# Sequence changes in a minibinder against a viral dUTP diphosphatase

The target was a dUTP diphosphatase from an unclassified virus.

Target sequence: MSQFETVKFKKLHDDAIIPARATEQSAGYDLYALQDTVVTGGEGSVIVPTGIAVQLLKGTYGRIAMRSGLSVKEHLAVSAGVIDLDYENKPLGVVTFCTKNGHSYLIKKGEKFAQLVPERVCYAKAEEVTEMIPRYGEHAGYGSTGKA

Starting binder, 80 residues: MSSTITVQDSGDRRLAVYFRGGRVRAVASSDEDERDRVKLYLVAENGQTREVATVSVSFDDVTDDELRALLEEAVDADER

All structures and binding outcomes described here were computed predictions, not experimental measurements.

## 1. L15F and R23E

Weaker binding than that of the starting design was computed for L15F with R23E. Binder Leu15, on strand 2, had rested against target Tyr105 and Leu106, while Arg23, on strand 3, only grazed target Glu43. The variant could not be placed reliably on the target, so its contacts were unknown. A bulkier ring at 15 or a negative charge near Glu43 may have been responsible. The starting design remained the incumbent.

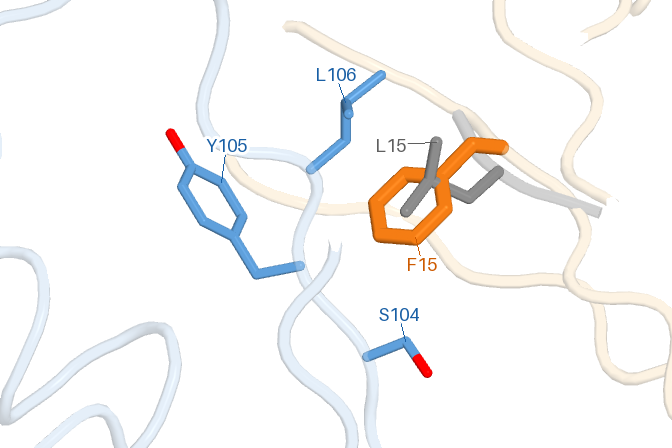
L15F beside target Ser104, Tyr105 and Leu106, with the old side chain in gray, the new one in orange and target residues in blue. The close-ups each come from a single predicted structure, whose polar contacts are dashed; a bond that most other predictions lack is treated as absent in the text.

## 2. G47Q and E73A

With G47Q and E73A, predicted binding went up. Binder Gly47, on strand 5, had formed a backbone-to-backbone hydrogen bond with target Val38. Gln47 instead hydrogen-bonded to the backbone of target Glu43, Gly44 and Ser45 and lay against target Glu43 and Val46. Binder position 73, in the helix, had no stable target contact as either residue.

Elsewhere, binder Leu15 gained contact with target Ser104, and binder Tyr41 a hydrogen bond to target Asp36. The glutamine's reach into the target loop offered a plausible explanation, although its effect was not separated from that of E73A. This variant became the incumbent.

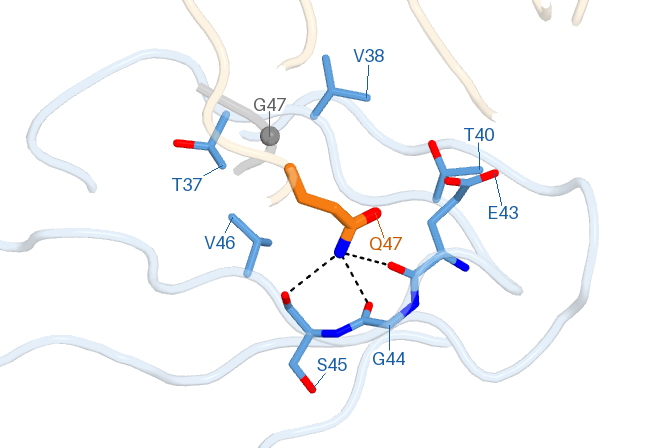
G47Q near target Val38, Glu43, Gly44, Ser45 and Val46.

## 3. Q47G and T49A

Against the incumbent, Q47G with T49A was predicted to bind far better. The restored binder Gly47 gave up the loop contacts and recovered its backbone bond to target Val38. Further along strand 5, Thr49 had touched target Asp36, Thr37 and Val38 and hydrogen-bonded to the Val38 backbone. Ala49 contacted only Asp36, with which it formed a backbone-to-backbone bond.

Binder Val17, Phe19 and Gln48 gained contact with target Ser104, Thr40 and Gln35, respectively. Binder Glu51 no longer sat near the like charge of target Asp36, while the Leu15 contact with target Tyr105 and the Tyr41 bond to target Asp36 disappeared. Small side chains may have let strand 5 pair more comfortably with the target backbone. The variant became the incumbent, differing from the start only by T49A and E73A.

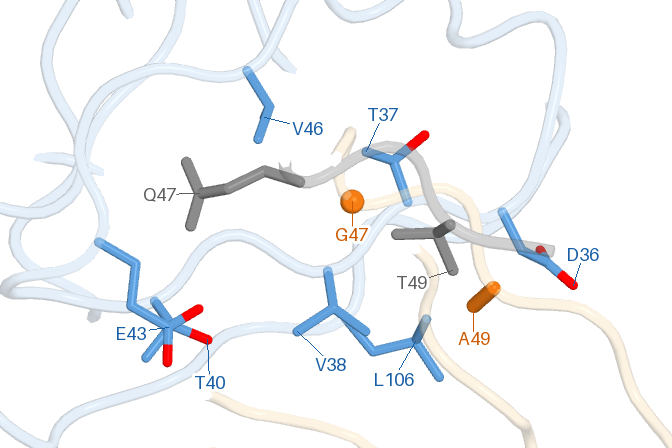
Q47G and T49A near target Asp36, Thr37, Val38, Glu43 and Val46.

## 4. N46D and A49T

The N46D, A49T form of the binder was modelled to grip the target far less tightly. Thr49 again touched target Asp36, Thr37 and Val38, but exchanged the backbone pairing with Asp36 for a bond to the Val38 backbone. Binder Glu51 also returned to the vicinity of target Asp36, a potentially repulsive arrangement. In the binder loop, Asn46 had brushed target Thr37 and Val46, and Asp46 brushed only the latter. The result was consistent with a preference for alanine at 49, though the added charge could have contributed. Neither change was kept.

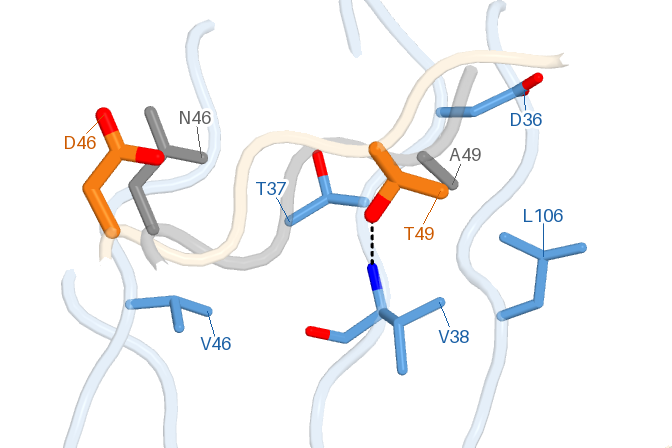
A49T and N46D near target Asp36, Thr37, Val38 and Val46.

## 5. R23Y and V27E

R23Y and V27E left the binder with far lower predicted affinity. Both lay on strand 3, where Arg23 had made marginal contact with target Glu43 and Val27 had nestled against target Val38. No dependable binding orientation emerged for the variant. Placing a carboxylate against a nonpolar valine would carry a desolvation cost, making V27E a likely contributor. The incumbent was retained.

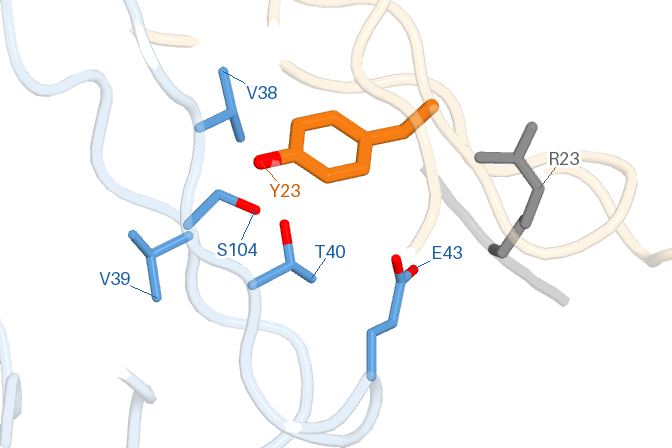
R23Y near target Thr40 and Glu43, with the variant superimposed on the earlier design's pose.

## 6. S10Y and N46F

The computation gave much weaker binding for S10Y with N46F. Binder Ser10, on strand 1, had hydrogen-bonded to target Glu74. Tyr10 instead lay against Glu74 and target Tyr105 and bonded to the backbone of target Ser104. Binder Gln8 gained contact with target His103, but the backbone bond from binder Gly11 to Glu74 was lost. Phe46, like the asparagine before it, scarcely reached target Thr37 and Val46. The large tyrosine may have disturbed a close polar fit around Glu74. Both changes were discarded.

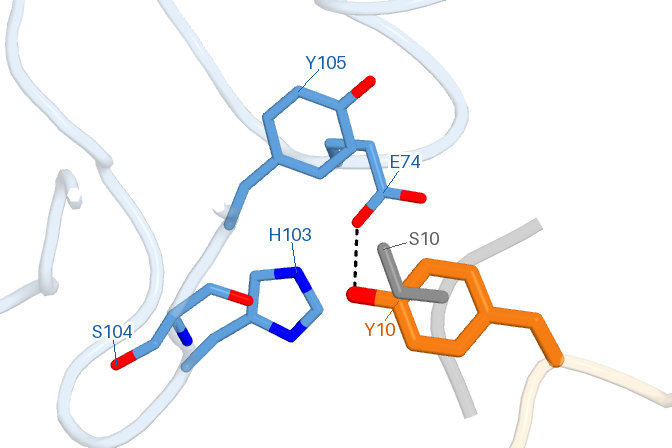
S10Y near target Glu74, Ser104 and Tyr105, with the old binder superimposed on the new pose.

## 7. Q48I and A49H

Predicted binding fell sharply with Q48I and A49H. On strand 5, binder Gln48 had lain against target Gln35, and Ala49 had paired with the backbone of target Asp36. The variant's position on the target was too uncertain for contacts to be assigned. Histidine may have been too large for the paired strands, and isoleucine removed a polar neighbour of Gln35. The incumbent stood.

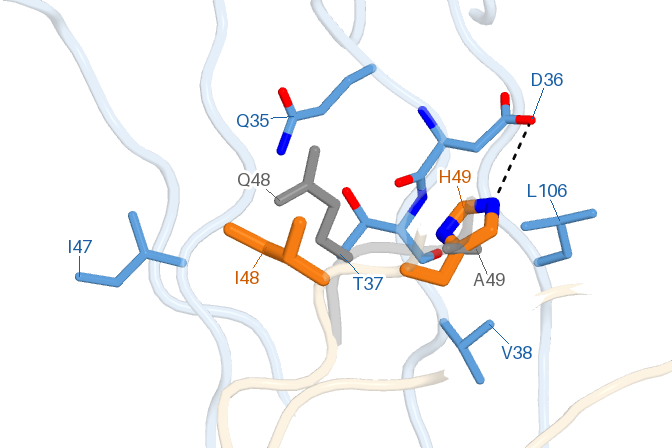
A49H and Q48I near target Gln35, Asp36, Thr37 and Val38.

## 8. T6L and A49T

Relative to the incumbent, T6L with A49T was predicted to bind far worse. Binder position 6, on strand 1, only skimmed target Gly102 as either residue. This time Thr49 kept the backbone pairing with target Asp36, added a further bond to that backbone, and touched target Thr37 and Val38 as well as Asp36.

Threonine had now accompanied a large predicted loss twice, each time alongside a peripheral change. Loss of the Asp36 pairing could not account for both cases. A poorer fit of the branched side chain was the more consistent inference, despite its extra contacts. The variant was dropped.

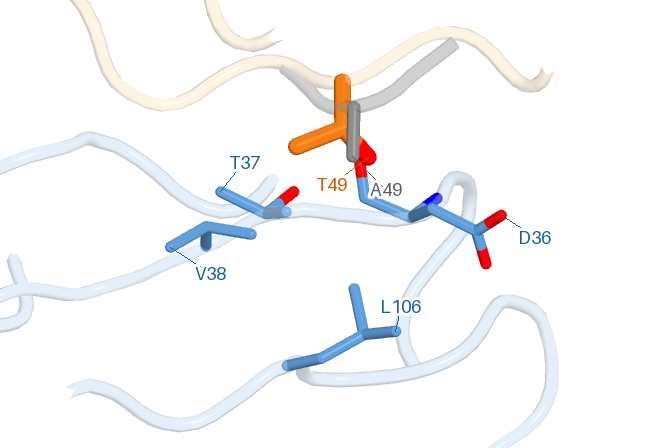
A49T beside target Asp36, Thr37 and Val38.

## 9. L15Q and Q48R

The binder carrying L15Q and Q48R was expected to hold the target much more loosely. Binder Leu15 had sat against target Ser104, whereas Gln15 made only glancing contact with target Ser104, Tyr105 and Leu106. Binder Gln8 also lost its hydrogen bond to target His103 and its packing against Ser104. Arg48 preserved the contact with target Gln35. This pattern suggested that a polar residue at 15 loosened that side of the interface, without excluding a cost from the arginine. Neither change was carried forward.

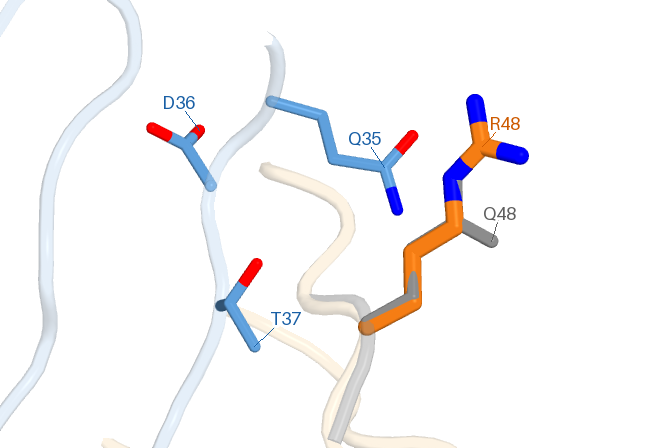
Q48R beside target Gln35, Asp36 and Thr37.

## 10. V27A and A49V

V27A and A49V rendered the binder far weaker in the prediction. Shortening binder Val27 to alanine removed its contact with target Val38. Val49 touched target Asp36 and Val38 but lacked alanine's backbone pairing. Binder Leu15 regained target Tyr105, while binder Val24 lost its backbone bond to target Glu43 and binder Asp31 its salt bridge with target Lys108. Reduced hydrophobic cover of Val38 and another branched residue at 49 were both plausible causes. The incumbent was unchanged.

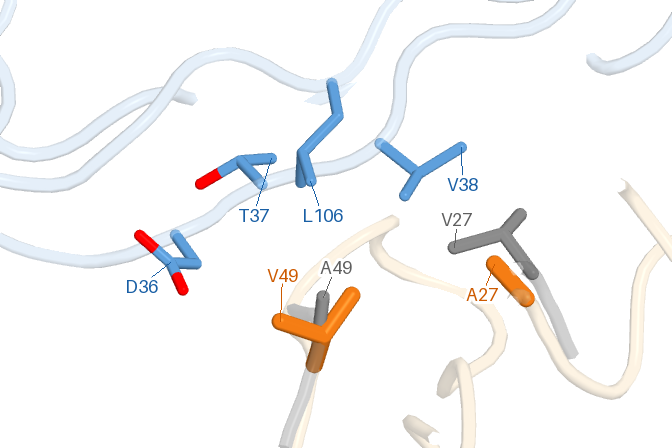
A49V and V27A near target Asp36, Thr37 and Val38.

## 11. F19W and D31N

Computed binding was essentially unaltered by F19W with D31N. On binder strand 2, Trp19 kept the phenylalanine's contact with target Thr40 and extended to target Gly102. Neutralizing Asp31, in a binder loop, removed the salt bridge with target Lys108, and the bond from binder Gly11 to target Glu74 also disappeared. Either these interactions mattered little or the gains and losses cancelled. The variant was not adopted.

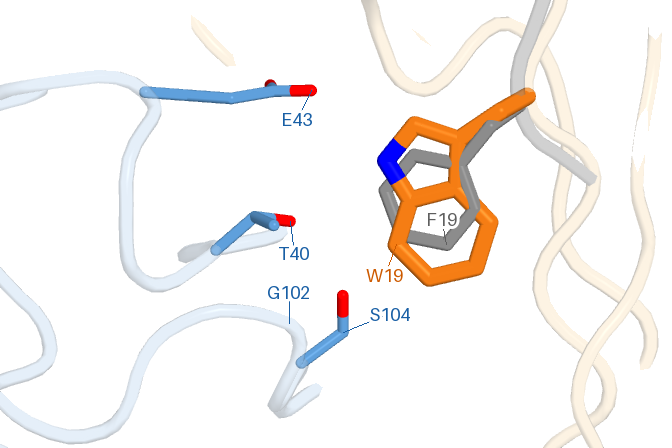
F19W near target Thr40, Glu43, Gly102 and Ser104.

## 12. Q8G and R13F

With Q8G and R13F, modelled binding went down. Binder Gln8, on strand 1, had hydrogen-bonded to target His103 and the Ser104 backbone and rested against Ser104. Glycine retained none of these contacts. On strand 2, Arg13 had bonded to the backbone of target Leu106, whereas Phe13 simply lay against target Lys108. Both changes removed side chains able to bond to the target backbone, which probably explained the decline. Neither was kept.

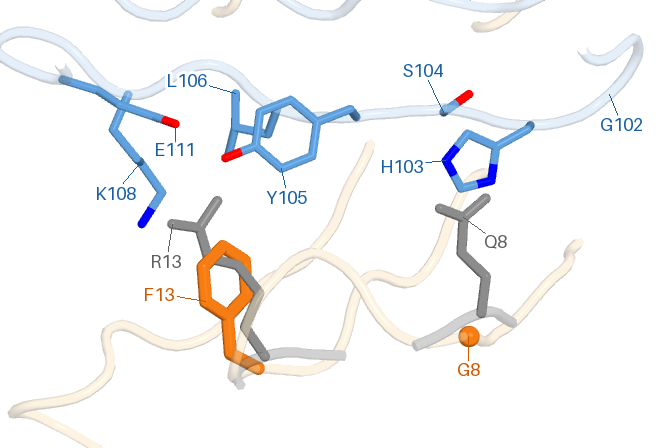
R13F and Q8G near target His103, Ser104, Leu106, Lys108 and Glu111.

## 13. R23Y and V43I

R23Y with V43I compared unfavorably with the incumbent in predicted binding. Binder Tyr23 remained as marginal to target Glu43 as the arginine had been. On strand 4, binder Ile43 met target Val38 just as the valine had. The contacts did not explain the loss. R23Y was compatible with a defined pose here, which pointed toward V27E as the more disruptive change in variant 5. The incumbent was retained.

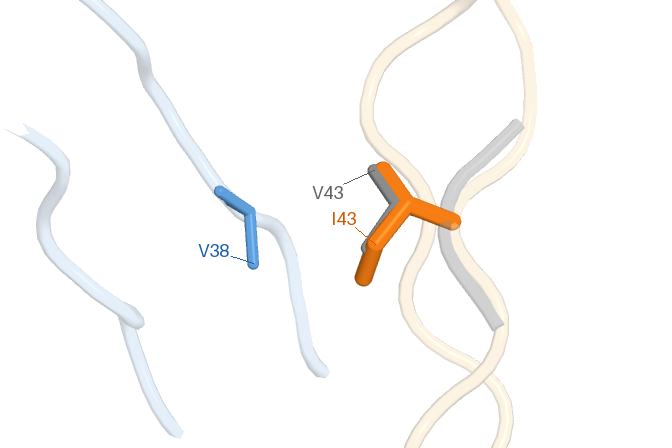
V43I beside target Val38.

## 14. G22A and Q48N

The G22A, Q48N form was predicted to grip the target less tightly. Binder loop position 22 grazed target Glu43 before and after. The shorter Asn48 hydrogen-bonded to target Gln35 where glutamine had lain against it, and binder Gln8 lost its bond to target His103. Reduced packing at 48, or the loss of glycine's backbone freedom in the loop, may have outweighed the new bond. The variant was set aside.

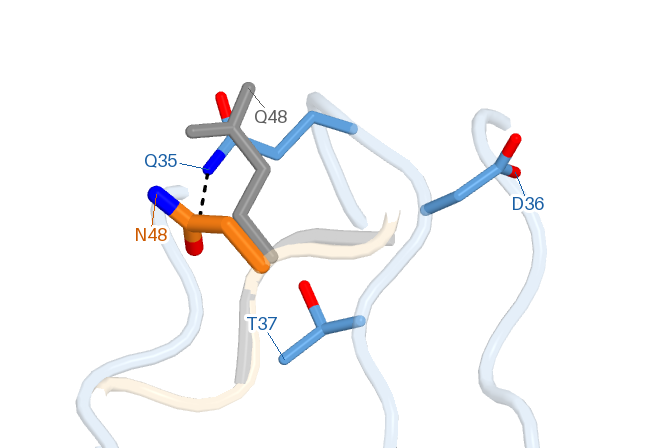
Q48N beside target Gln35, Asp36 and Thr37.

## 15. F19V and V57R

F19V and V57R raised the binder's predicted affinity. Binder Val19 lost the phenylalanine's contact with target Thr40, and loop position 57 had no lasting target contact as either residue. The bond from binder Gln8 to target His103 and the contact of binder Val17 with target Ser104 were lost too. The contacts therefore offered no explanation, and neither change could be credited alone. This variant became the incumbent.

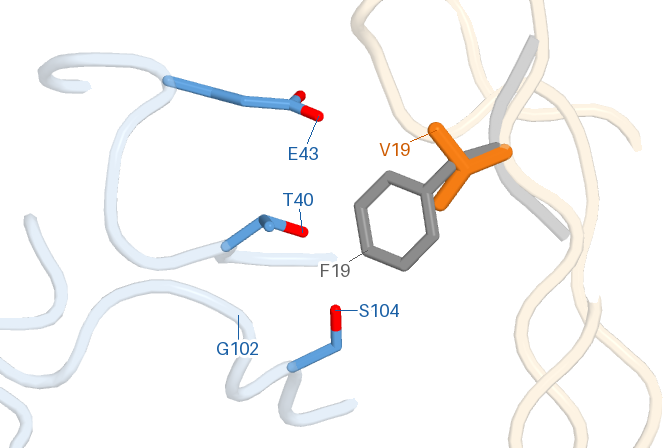
F19V near target Thr40, Glu43, Gly102 and Ser104.

## 16. Q8L and Y41V

Far weaker binding was computed for Q8L with Y41V. Binder Leu8 touched target His103 but could not reproduce the glutamine's hydrogen bond to the target Ser104 backbone. On strand 4, Tyr41 had covered target Leu106 and hydrogen-bonded to target Lys108, whereas Val41 only brushed target Asp36. Binder Arg13 also came near the like charge of Lys108. Losing both polar anchors and the aromatic packing probably accounted for the result. Both changes were rejected.

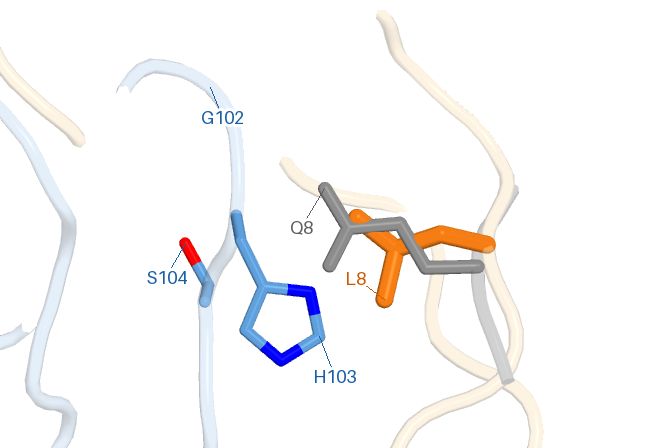
Q8L near target Gly102, His103 and Ser104.

## Final design and what the predictions favored

The best design was variant 15, which carried F19V, T49A, V57R and E73A. It was predicted to bind far better than the start, with a confidently modelled interface.

Final sequence: MSSTITVQDSGDRRLAVYVRGGRVRAVASSDEDERDRVKLYLVAENGQAREVATVSRSFDDVTDDELRALLEAAVDADER

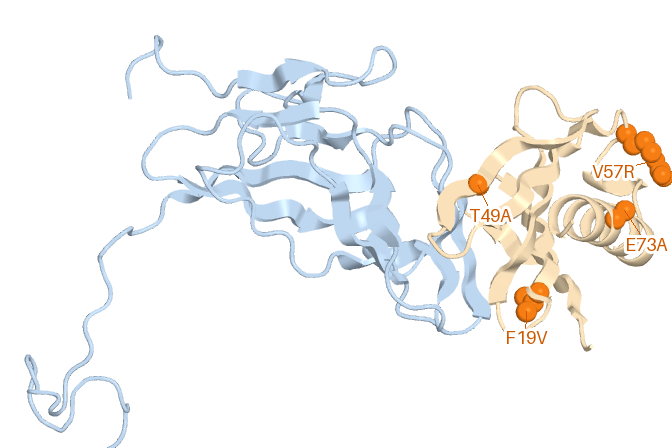
The final complex, with the target in pale blue, the binder in pale orange and side chains that differ from the start as orange spheres.

Because changes came in pairs, the preferences at single positions were inferences. The clearest concerned binder strand 5, where the predictions favored Gly47 and Ala49 pairing with the backbone of target Val38 and Asp36, with Gln48 meeting target Gln35. Threonine, valine and histidine at 49 each accompanied large predicted losses. Gln47 appeared in an improved variant, but was absent from the best.

The predictions also favored compact hydrophobic side chains, binder Val27 and Val43, around target Val38. Binder Val24, which was never varied, contacted target Thr40 and Glu43. Along the target segment from Ser104 to Glu111, the preferred binder residues were aliphatic Leu15 against Ser104 and Leu106, aromatic Tyr41 against Leu106 with a bond to Lys108, and long polar Gln8 and Arg13 reaching the backbone. Arg13 also formed a salt bridge with target Glu111. Small Ser10 was preferred to tyrosine near target Glu74, while position 19 did not need an aromatic ring.

The predictions argued against bulk or branching at binder position 49, charge or truncation at 27, a polar or aromatic residue at 15, and removal of the hydrogen-bonding groups at 8, 13 and 41. Additional contacts alone did not reliably signal tighter predicted binding.